Side-chain edits in a minibinder for Mini-ribonuclease 3

This site on Mini-ribonuclease 3 from Bacillota poses a mixed chemical problem. Nonpolar side chains on its helices lie beside acidic groups and loops rich in lysine and arginine, so a binder meets both greasy and charged surface. The binder here has 86 residues and faces the site with two helices. All structures and outcomes below come from prediction, not from measurement.

Target sequence: MHAKGKLDKRKVLLMDPIVLAFIGDAVYSLFVREKFALSSDFKSGKLSEMSASVVSAKAQARFVDEHPEIFTEEEGDVFRRARNAKKPSRAKHSTVSEYNKSTGFEAVLGYLYLTGDEERLDELLALADE

Starting binder sequence: NRDEDEEDDEDEEMTEEVEERKIKRVERAWKKQYEKGLAILEEKPAGGADEAAKRRYVALAEGVFERKVRDEVEDVREDAEEKRRQ

The predicted pose of the binder on its target:
């Protein structure tokens, strides 16, 4: 996650929160793929990928519930905007609440990636993966 | 306009034509989000050395798009099958 360059924070805060969540999903997917590449679990990668998608949404929602003050003020604003935004659709494998919170968390990841806060991004990724 | 695409008729009979129309709506909705995300990722500054990184992020965004579409198309097909059994 060491891409150079960053976007202006004020510009990113005004972006469509669902687009931020889409980018955050890609960021989280890279993190998961790198974790598999470093572990002995890569033999079950395909089955793990399907389970990881469902487990990740639940894990992200649980992380948010268990850490109510983890977000800075700006991160919290991004989270709430994305959690409350109208979504294109919802997969039926998670509750509405879990999906909304997962979307909120992913939007924060997208925000941090685009603004170049690599240390904070890595911190949140590591905590959510526990 | 996206609003008209989101005004589904819940009482409409679940024919194969209706099912295909719902699948195309899912594909269009996520393609729009994918295109917006790509534009933003391409706007993020990168030096010449970052070309490989940009290609990696483009591939990841494509994977997210494909997964979202796959999962939600599956849901549409399952719902259609259930309604036809009723």
């Amino acid at each position: 996650m060491h891409a150079k360059g960053k976007l202006d924070k004020r510009k990113v805060l005004l972006m469509d929160p669902i687009v931020l969540a889409f980018i955050g999903d890609a960021v989280y997917s890279l993190f998961v793929r790198e974790k598999f590449a470093l572990s002995s679990d890569f033999k079950s990668g395909k089955l793990s990928e399907m389970s990881a998608s469902v487990v990740s949404a639940k894990a992200q929602a649980r992380f948010v519930d268990e850490h109510p003050e983890i977000f800075t003020e700006e991160e919290g604003d991004v989270f709430r905007r994305a959690r409350n935004a109208k979504k294109p659709s919802r997969a039926k494998h998670s509750t509405v609440s879990e999906y909304n919170k997962s979307t909120g968390f992913e939007a924060v990841l997208g925000y941090l990636y685009l603004t170049g806060d690599e240390e904070r991004l890595d911190e949140l990724l590591a905590l959510a993966d526990e | 306009n996206r609003d008209e695409d989101e005004e589904d008729d819940e009482d409409e009979e679940m024919t194969e034509e209706v099912e295909e129309r719902k699948i195309k709506r899912v594909e269009r909705a996520w393609k729009k989000q994918y295109e917006k995300g790509l534009a933003i990722l391409e706007e993020k500054p990168a030096g010449g050395a970052d070309e490989a990184a940009k290609r990696r992020y483009v591939a990841l965004a494509e994977g997210v798009f494909e997964r979202k579409v796959r999962d939600e198309v599956e849901d549409v097909r399952e719902d259609a099958e259930e309604k036809r059994r009723q």

Design 1 puts leucine in place of Gln33 and tryptophan in place of Lys36, on the binder's first helix. Gln33 rests against target Ile18 and Pro88, while Lys36 pairs with target Asp16 and touches Val19. Predicted affinity decreases sharply relative to the start. No reliable bound arrangement emerges, and the two effects cannot be separated.

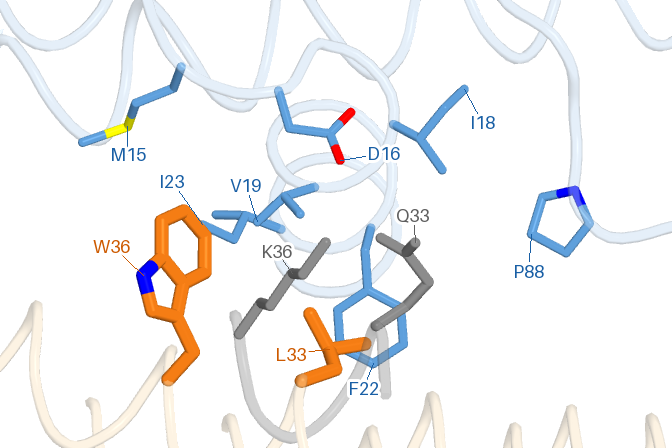
Leucine in place of Gln33 and tryptophan in place of Lys36, overlaid on the earlier pose near target Asp16, Ile18, Val19 and Pro88, with old side chains gray, new ones orange and target residues blue. Only one of the repeated predictions is pictured each time, with dashes for its possible hydrogen bonds; the text counts only contacts that most of the models share.

Design 2 has proline in place of Val64, a second-helix residue lying against target Phe22, Asp25 and Ala26. The decrease in predicted affinity is large. The binder's placement is uncertain; proline lacks a backbone amide hydrogen and probably disrupts the helix.

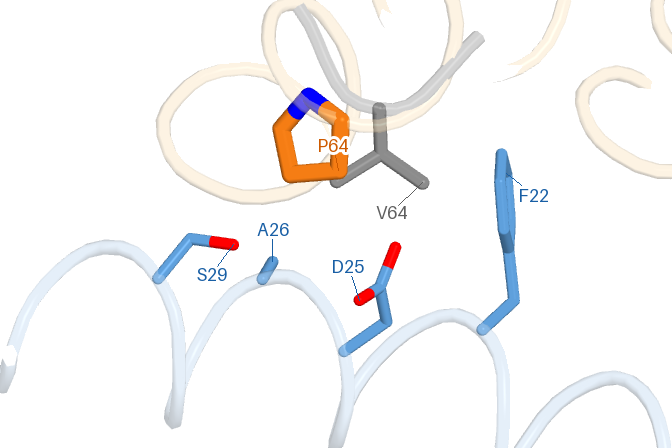
Proline in place of Val64, beside target Phe22, Asp25 and Ala26.

Design 3 tries histidine in place of Arg67 and asparagine in place of Asp75, on the second helix. Arg67 forms a salt bridge with target Asp25 and a hydrogen bond with Ser29, and Asp75 bonds to the backbone of target Lys92. Predicted affinity decreases. The new contacts are unresolved, and either lost charge could matter.

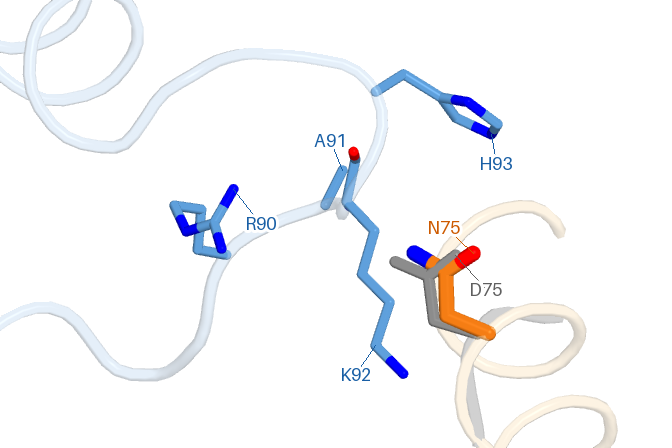
Asparagine in place of Asp75, overlaid on the earlier pose near target Arg90 and Lys92.

Design 4 combines arginine in place of Lys36, the partner of target Asp16, with alanine in place of Asp71, which grazes target Ser53. Predicted affinity decreases here too. Position 36 stays positive, but without a dependable structure the cause remains open.

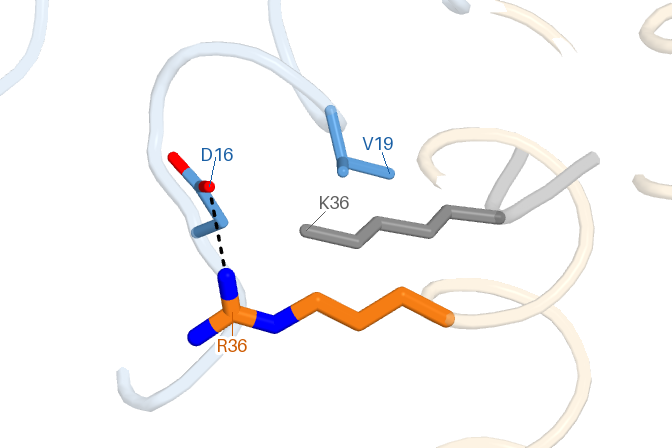
Arginine in place of Lys36, with target Asp16 and Val19.

Design 5 carries only histidine in place of Arg67, the residue bonded to target Asp25 and Ser29. This alone decreases predicted affinity. The pose is uncertain, but histidine, shorter and mostly neutral, likely cannot maintain the salt bridge.

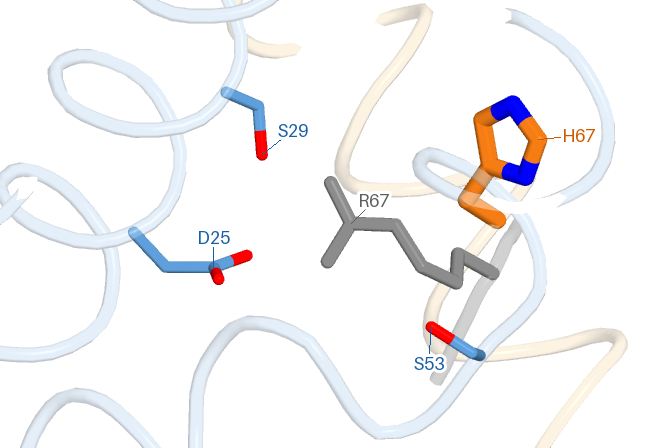
Histidine in place of Arg67, with target Asp25, Ser29 and Ser53.

Design 6 puts leucine in place of both Pro45 and Arg67. Pro45 ends the first helix and brushes target residues Lys4 to Leu7, while Arg67 pairs with target Asp25. The result is a decrease in predicted affinity. No clear pose supports an explanation, though leucine cannot form a salt bridge.

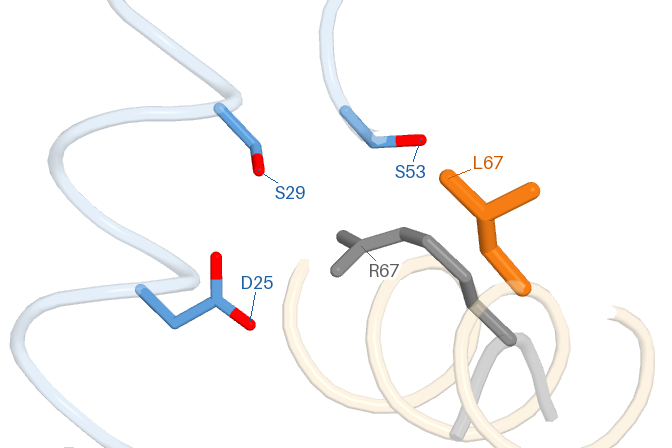
Leucine in place of Arg67, near target Asp25, Ser29 and Ser53.

Design 7 has tryptophan in place of Leu41, which touches target Ile23 from the first helix, and leucine in place of Arg67, opposite target Asp25. Predicted affinity decreases steeply. The complex is poorly defined, but comparison with design 6 suggests that bulk at position 41 may add a penalty.

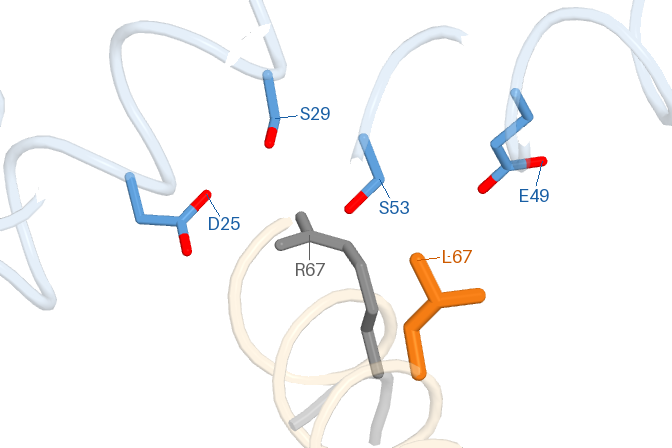
Leucine in place of Arg67, overlaid on the earlier pose near target Asp25, Ser29, Glu49 and Ser53.

Design 8 introduces leucine in place of Val64, over target Phe22, Asp25 and Ala26, and asparagine in place of Asp71, near target Ser53. Together they decrease predicted affinity. Leucine may be too long for valine's space, although no trustworthy pose confirms this.

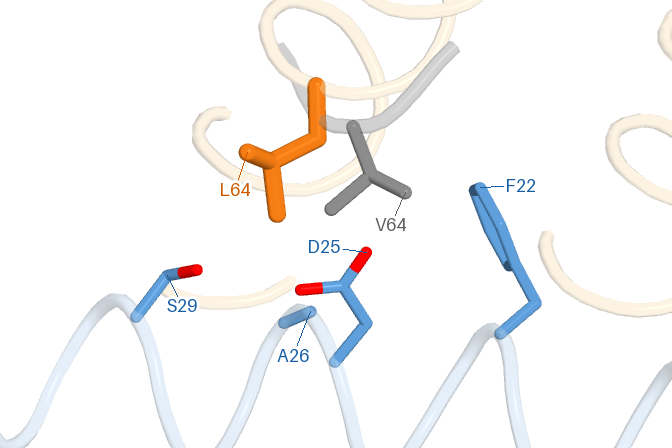
Leucine in place of Val64, beside target Phe22, Asp25 and Ala26.

Design 9 uses lysine in place of Leu60 and tyrosine in place of Glu72, on the second helix. Leu60 leans on target Leu30, and Glu72 hydrogen-bonds to target Ser89. Predicted affinity decreases greatly. The binder finds no settled position; a charge against nonpolar surface is one plausible cause.

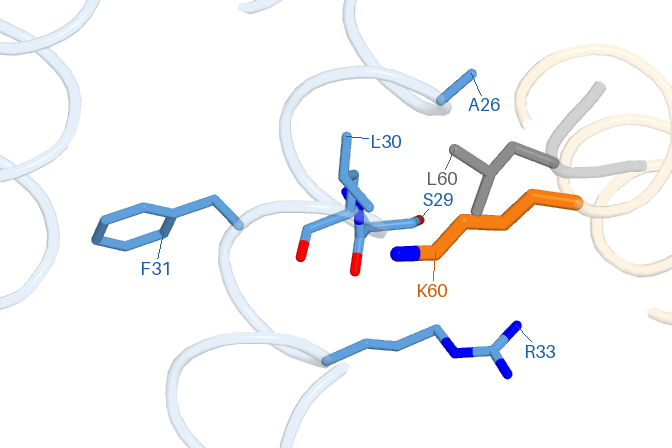
Lysine in place of Leu60, overlaid on the earlier pose near target Ala26, Leu30 and Arg33.

Design 10 puts isoleucine in place of Gln33, which lies against target Ile18 and Pro88. Predicted affinity increases greatly, making this the best design so far. Ile33 keeps both contacts and adds target Val19 and Phe22, and binder Ala61 now meets Phe22 too. Better burial of this nonpolar patch seems to outweigh losses elsewhere, including the salt bridge from binder Lys36 to target Asp16. Ile33 is carried forward.

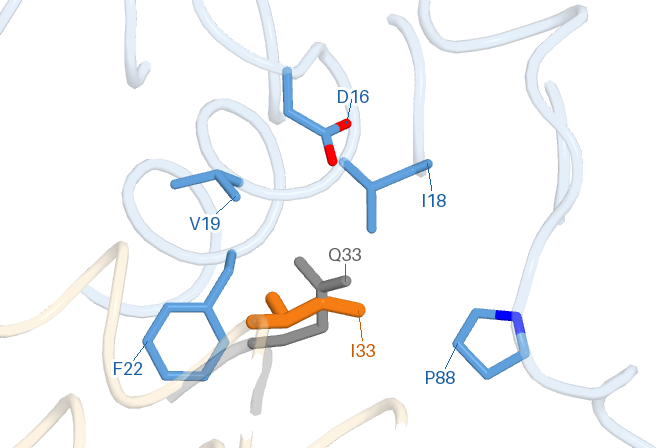
Isoleucine in place of Gln33, among target Ile18, Val19, Phe22 and Pro88.

Design 11 adds asparagine in place of Asp50, a loop residue touching target Ala3 and Lys4, and arginine in place of Val64, over target Phe22, Asp25 and Ala26. Against design 10, predicted affinity decreases sharply. Asn50 holds no lasting contact. Arg64 bonds to target Asp25 and Ser29, but binder Arg67 and Lys68 lose their bridges to Asp25. The new charge may displace existing partners while sacrificing valine's packing.

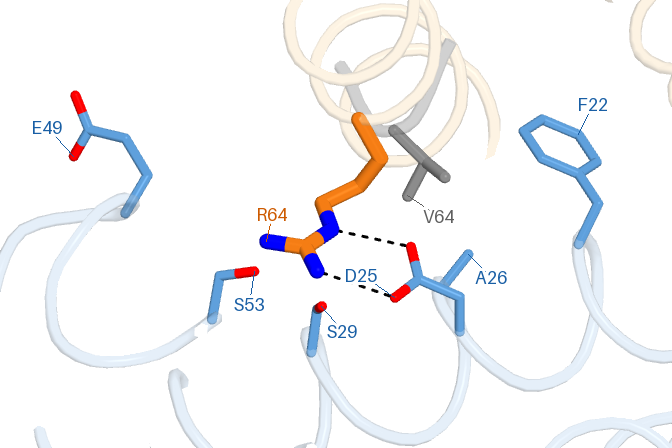
Arginine in place of Val64, with target Phe22, Asp25, Ala26 and Ser29.

Design 12 has aspartate in place of Leu41, which now contacts target Ile23 and Tyr113, and leucine in place of Arg67, paired with target Asp25. Predicted affinity decreases. The binder sits differently, with Asp41 just reaching target Lys11 and Leu67 lacking a regular partner. Losing both nonpolar packing and a salt bridge probably explains the shift.

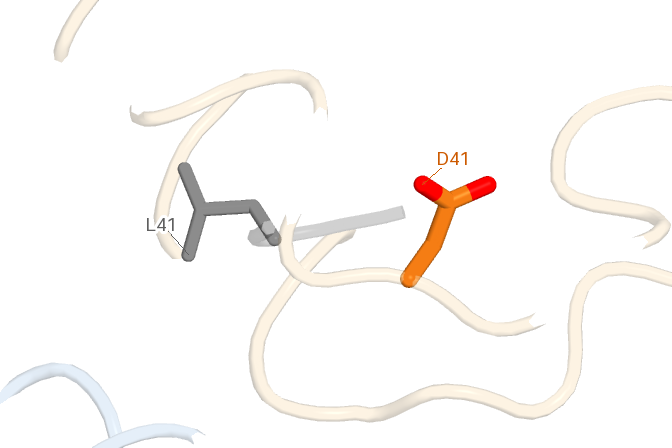
Aspartate in place of Leu41, with the old binder overlaid on the new pose and no target residue close enough to draw.

Design 13 tries methionine in place of Tyr57 and valine in place of Asp75. From the second helix, Tyr57 contacts target Ala26, Val27, Leu30 and Tyr113 and bonds to the Met1 backbone; Asp75 skims the target loop from Arg90 to His93. Predicted affinity increases, and both edits join the best design so far. Met57 retains target Ala26, Val27 and Tyr113, while Val75 settles against target Arg90 and Lys92. Methionine's flexibility, or valine's fit against the hydrocarbon stems of those basic residues, could account for the gain.

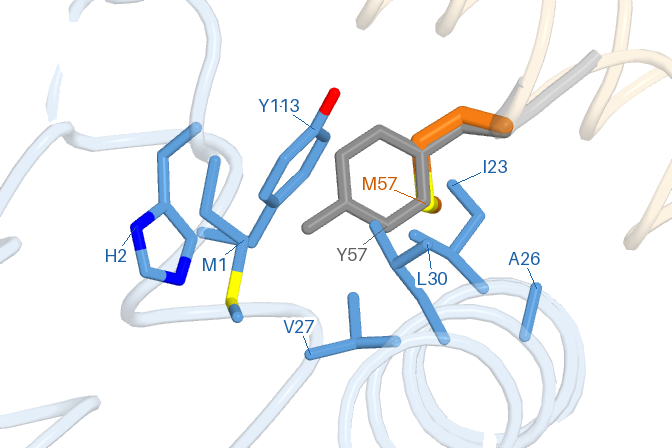
Methionine in place of Tyr57, near target Ala26, Val27, Leu30 and Tyr113.

Design 14 puts valine in place of Ile33, amid target Ile18, Val19, Phe22 and Pro88, and lysine in place of Val75, beside target Arg90 and Lys92. Predicted affinity is essentially unchanged, so design 13 stands. Val33 loses only Pro88, suggesting that a smaller branched residue can serve. Lys75 bonds to the backbone of target Ala91 but approaches the positive Arg90, effects that may cancel.

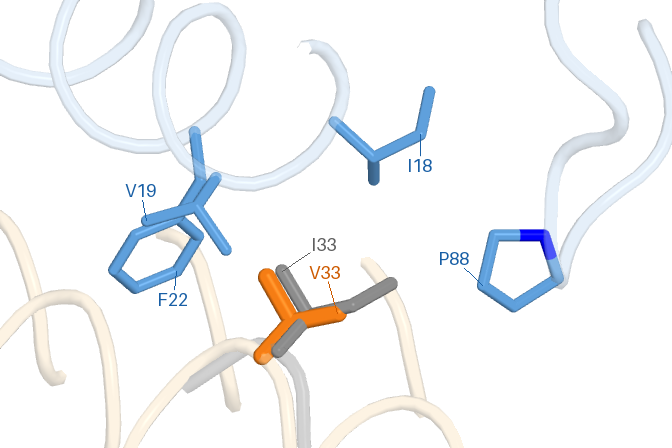
Valine in place of Ile33, among target Ile18, Val19, Phe22 and Pro88.

Design 15 combines methionine in place of Trp30, on the first helix against target Pro88, with valine in place of Ala61, on the second against target Phe22. A large decrease in predicted affinity follows. Both new residues keep those partners, so their contacts do not explain it. Elsewhere, binder Ala29 and Ile40 lose target Pro88 and Ile23 respectively, perhaps reflecting a disturbed fit.

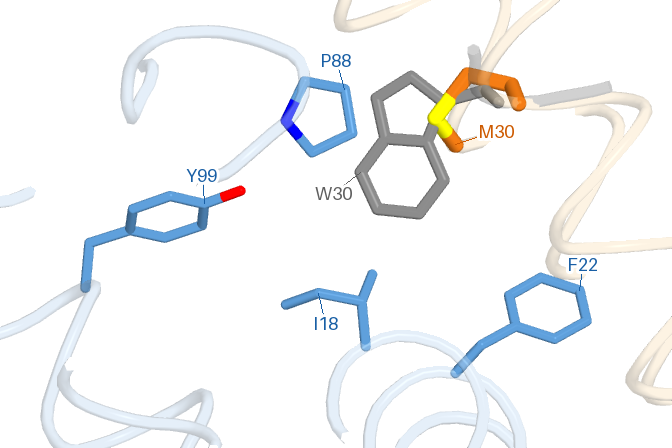
Methionine in place of Trp30, near target Ile18, Phe22, Pro88 and Tyr99.

Design 16 uses serine in place of Val64, over target Phe22, Asp25 and Ala26, and arginine in place of Asp79, which pairs with target Arg90 farther along the second helix. The edits decrease predicted affinity. Ser64 trades packing for a hydrogen bond to Asp25, and Arg79 brings a like charge near Arg90. Poorer burial and repulsion may both contribute.

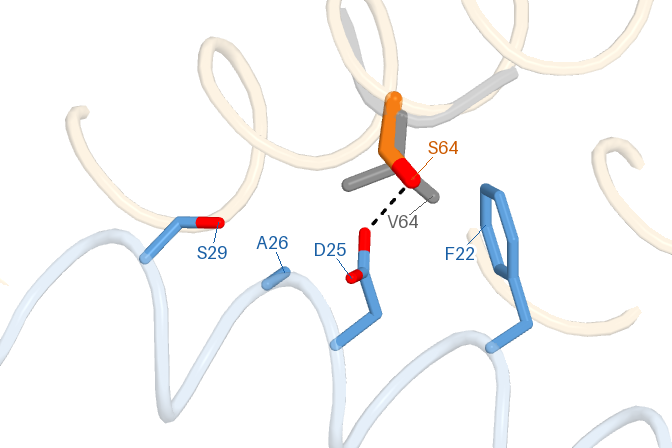
Serine in place of Val64, beside target Phe22, Asp25 and Ala26.

Design 17 has phenylalanine in place of Pro45, now against target Gly5 and Lys6, and glycine in place of Glu72, which hydrogen-bonds to target Tyr99 and the Ser89 backbone. Predicted affinity increases, and both edits are kept. Phe45 only brushes target Tyr113, and Gly72 hardly reaches target Ser89. The benefit may be indirect: binder Trp30 gains a hydrogen bond to target Ser89, binder Ile40 meets target Leu7, and binder Lys44 bonds to the backbone of target Tyr113.

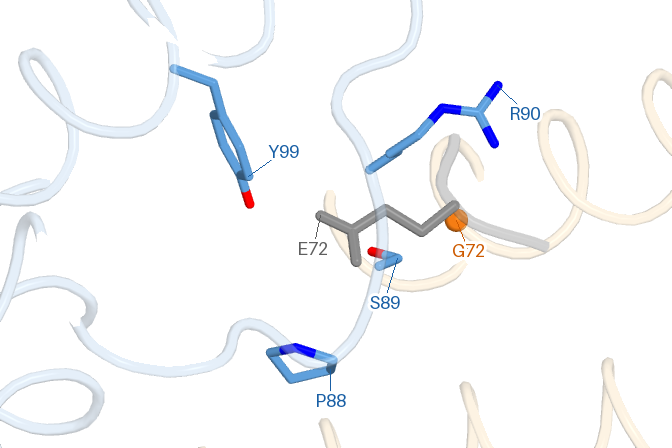
Glycine in place of Glu72, near target Pro88, Ser89, Arg90 and Tyr99.

Design 17 is the best overall. It carries Ile33, Phe45, Met57, Gly72 and Val75, with a confidently modelled interface and a predicted affinity far above that of the start.

Final binder sequence: NRDEDEEDDEDEEMTEEVEERKIKRVERAWKKIYEKGLAILEEKFAGGADEAAKRRMVALAEGVFERKVRDGVEVVREDAEEKRRQ

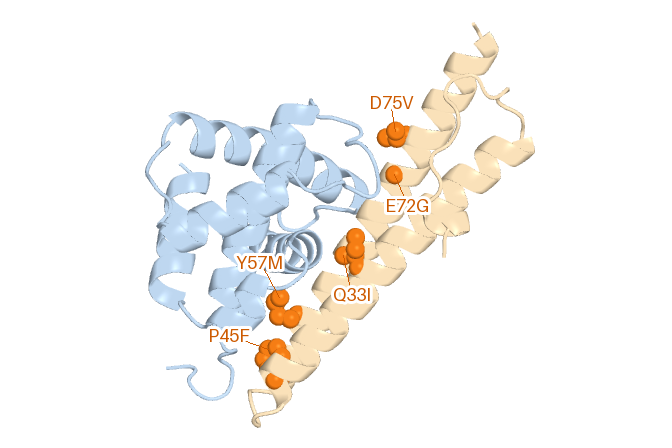
The whole final complex, with the target pale blue, the binder pale orange and side chains that differ from the start as orange spheres.

The predictions favor a binder that covers the target's nonpolar surface with closely fitting side chains. The clearest case is binder position 33, where isoleucine spans target Ile18, Val19, Phe22 and Pro88, and valine appears tolerated. Compact binder residues Ala61 and Val64 sit against target Phe22, while binder Trp30, Ile40, Leu41, Met57 and Leu60 extend the packing. Support for binder Met57 with Val75, and Phe45 with Gly72, applies only to each pair.

Around that core, the favored design matches charges: binder Arg67 and Lys68 face target Asp25, and binder Glu74, Glu78 and Asp79 face the target loop bearing Arg90 and Lys92. Single edits argue against proline at binder position 64 and histidine at 67. With less certainty, because the edits come in pairs, the predictions also disfavor larger or polar residues at binder position 64, leucine at 67, bulk at 41, charge at 41 or 60, and a positive residue at 79.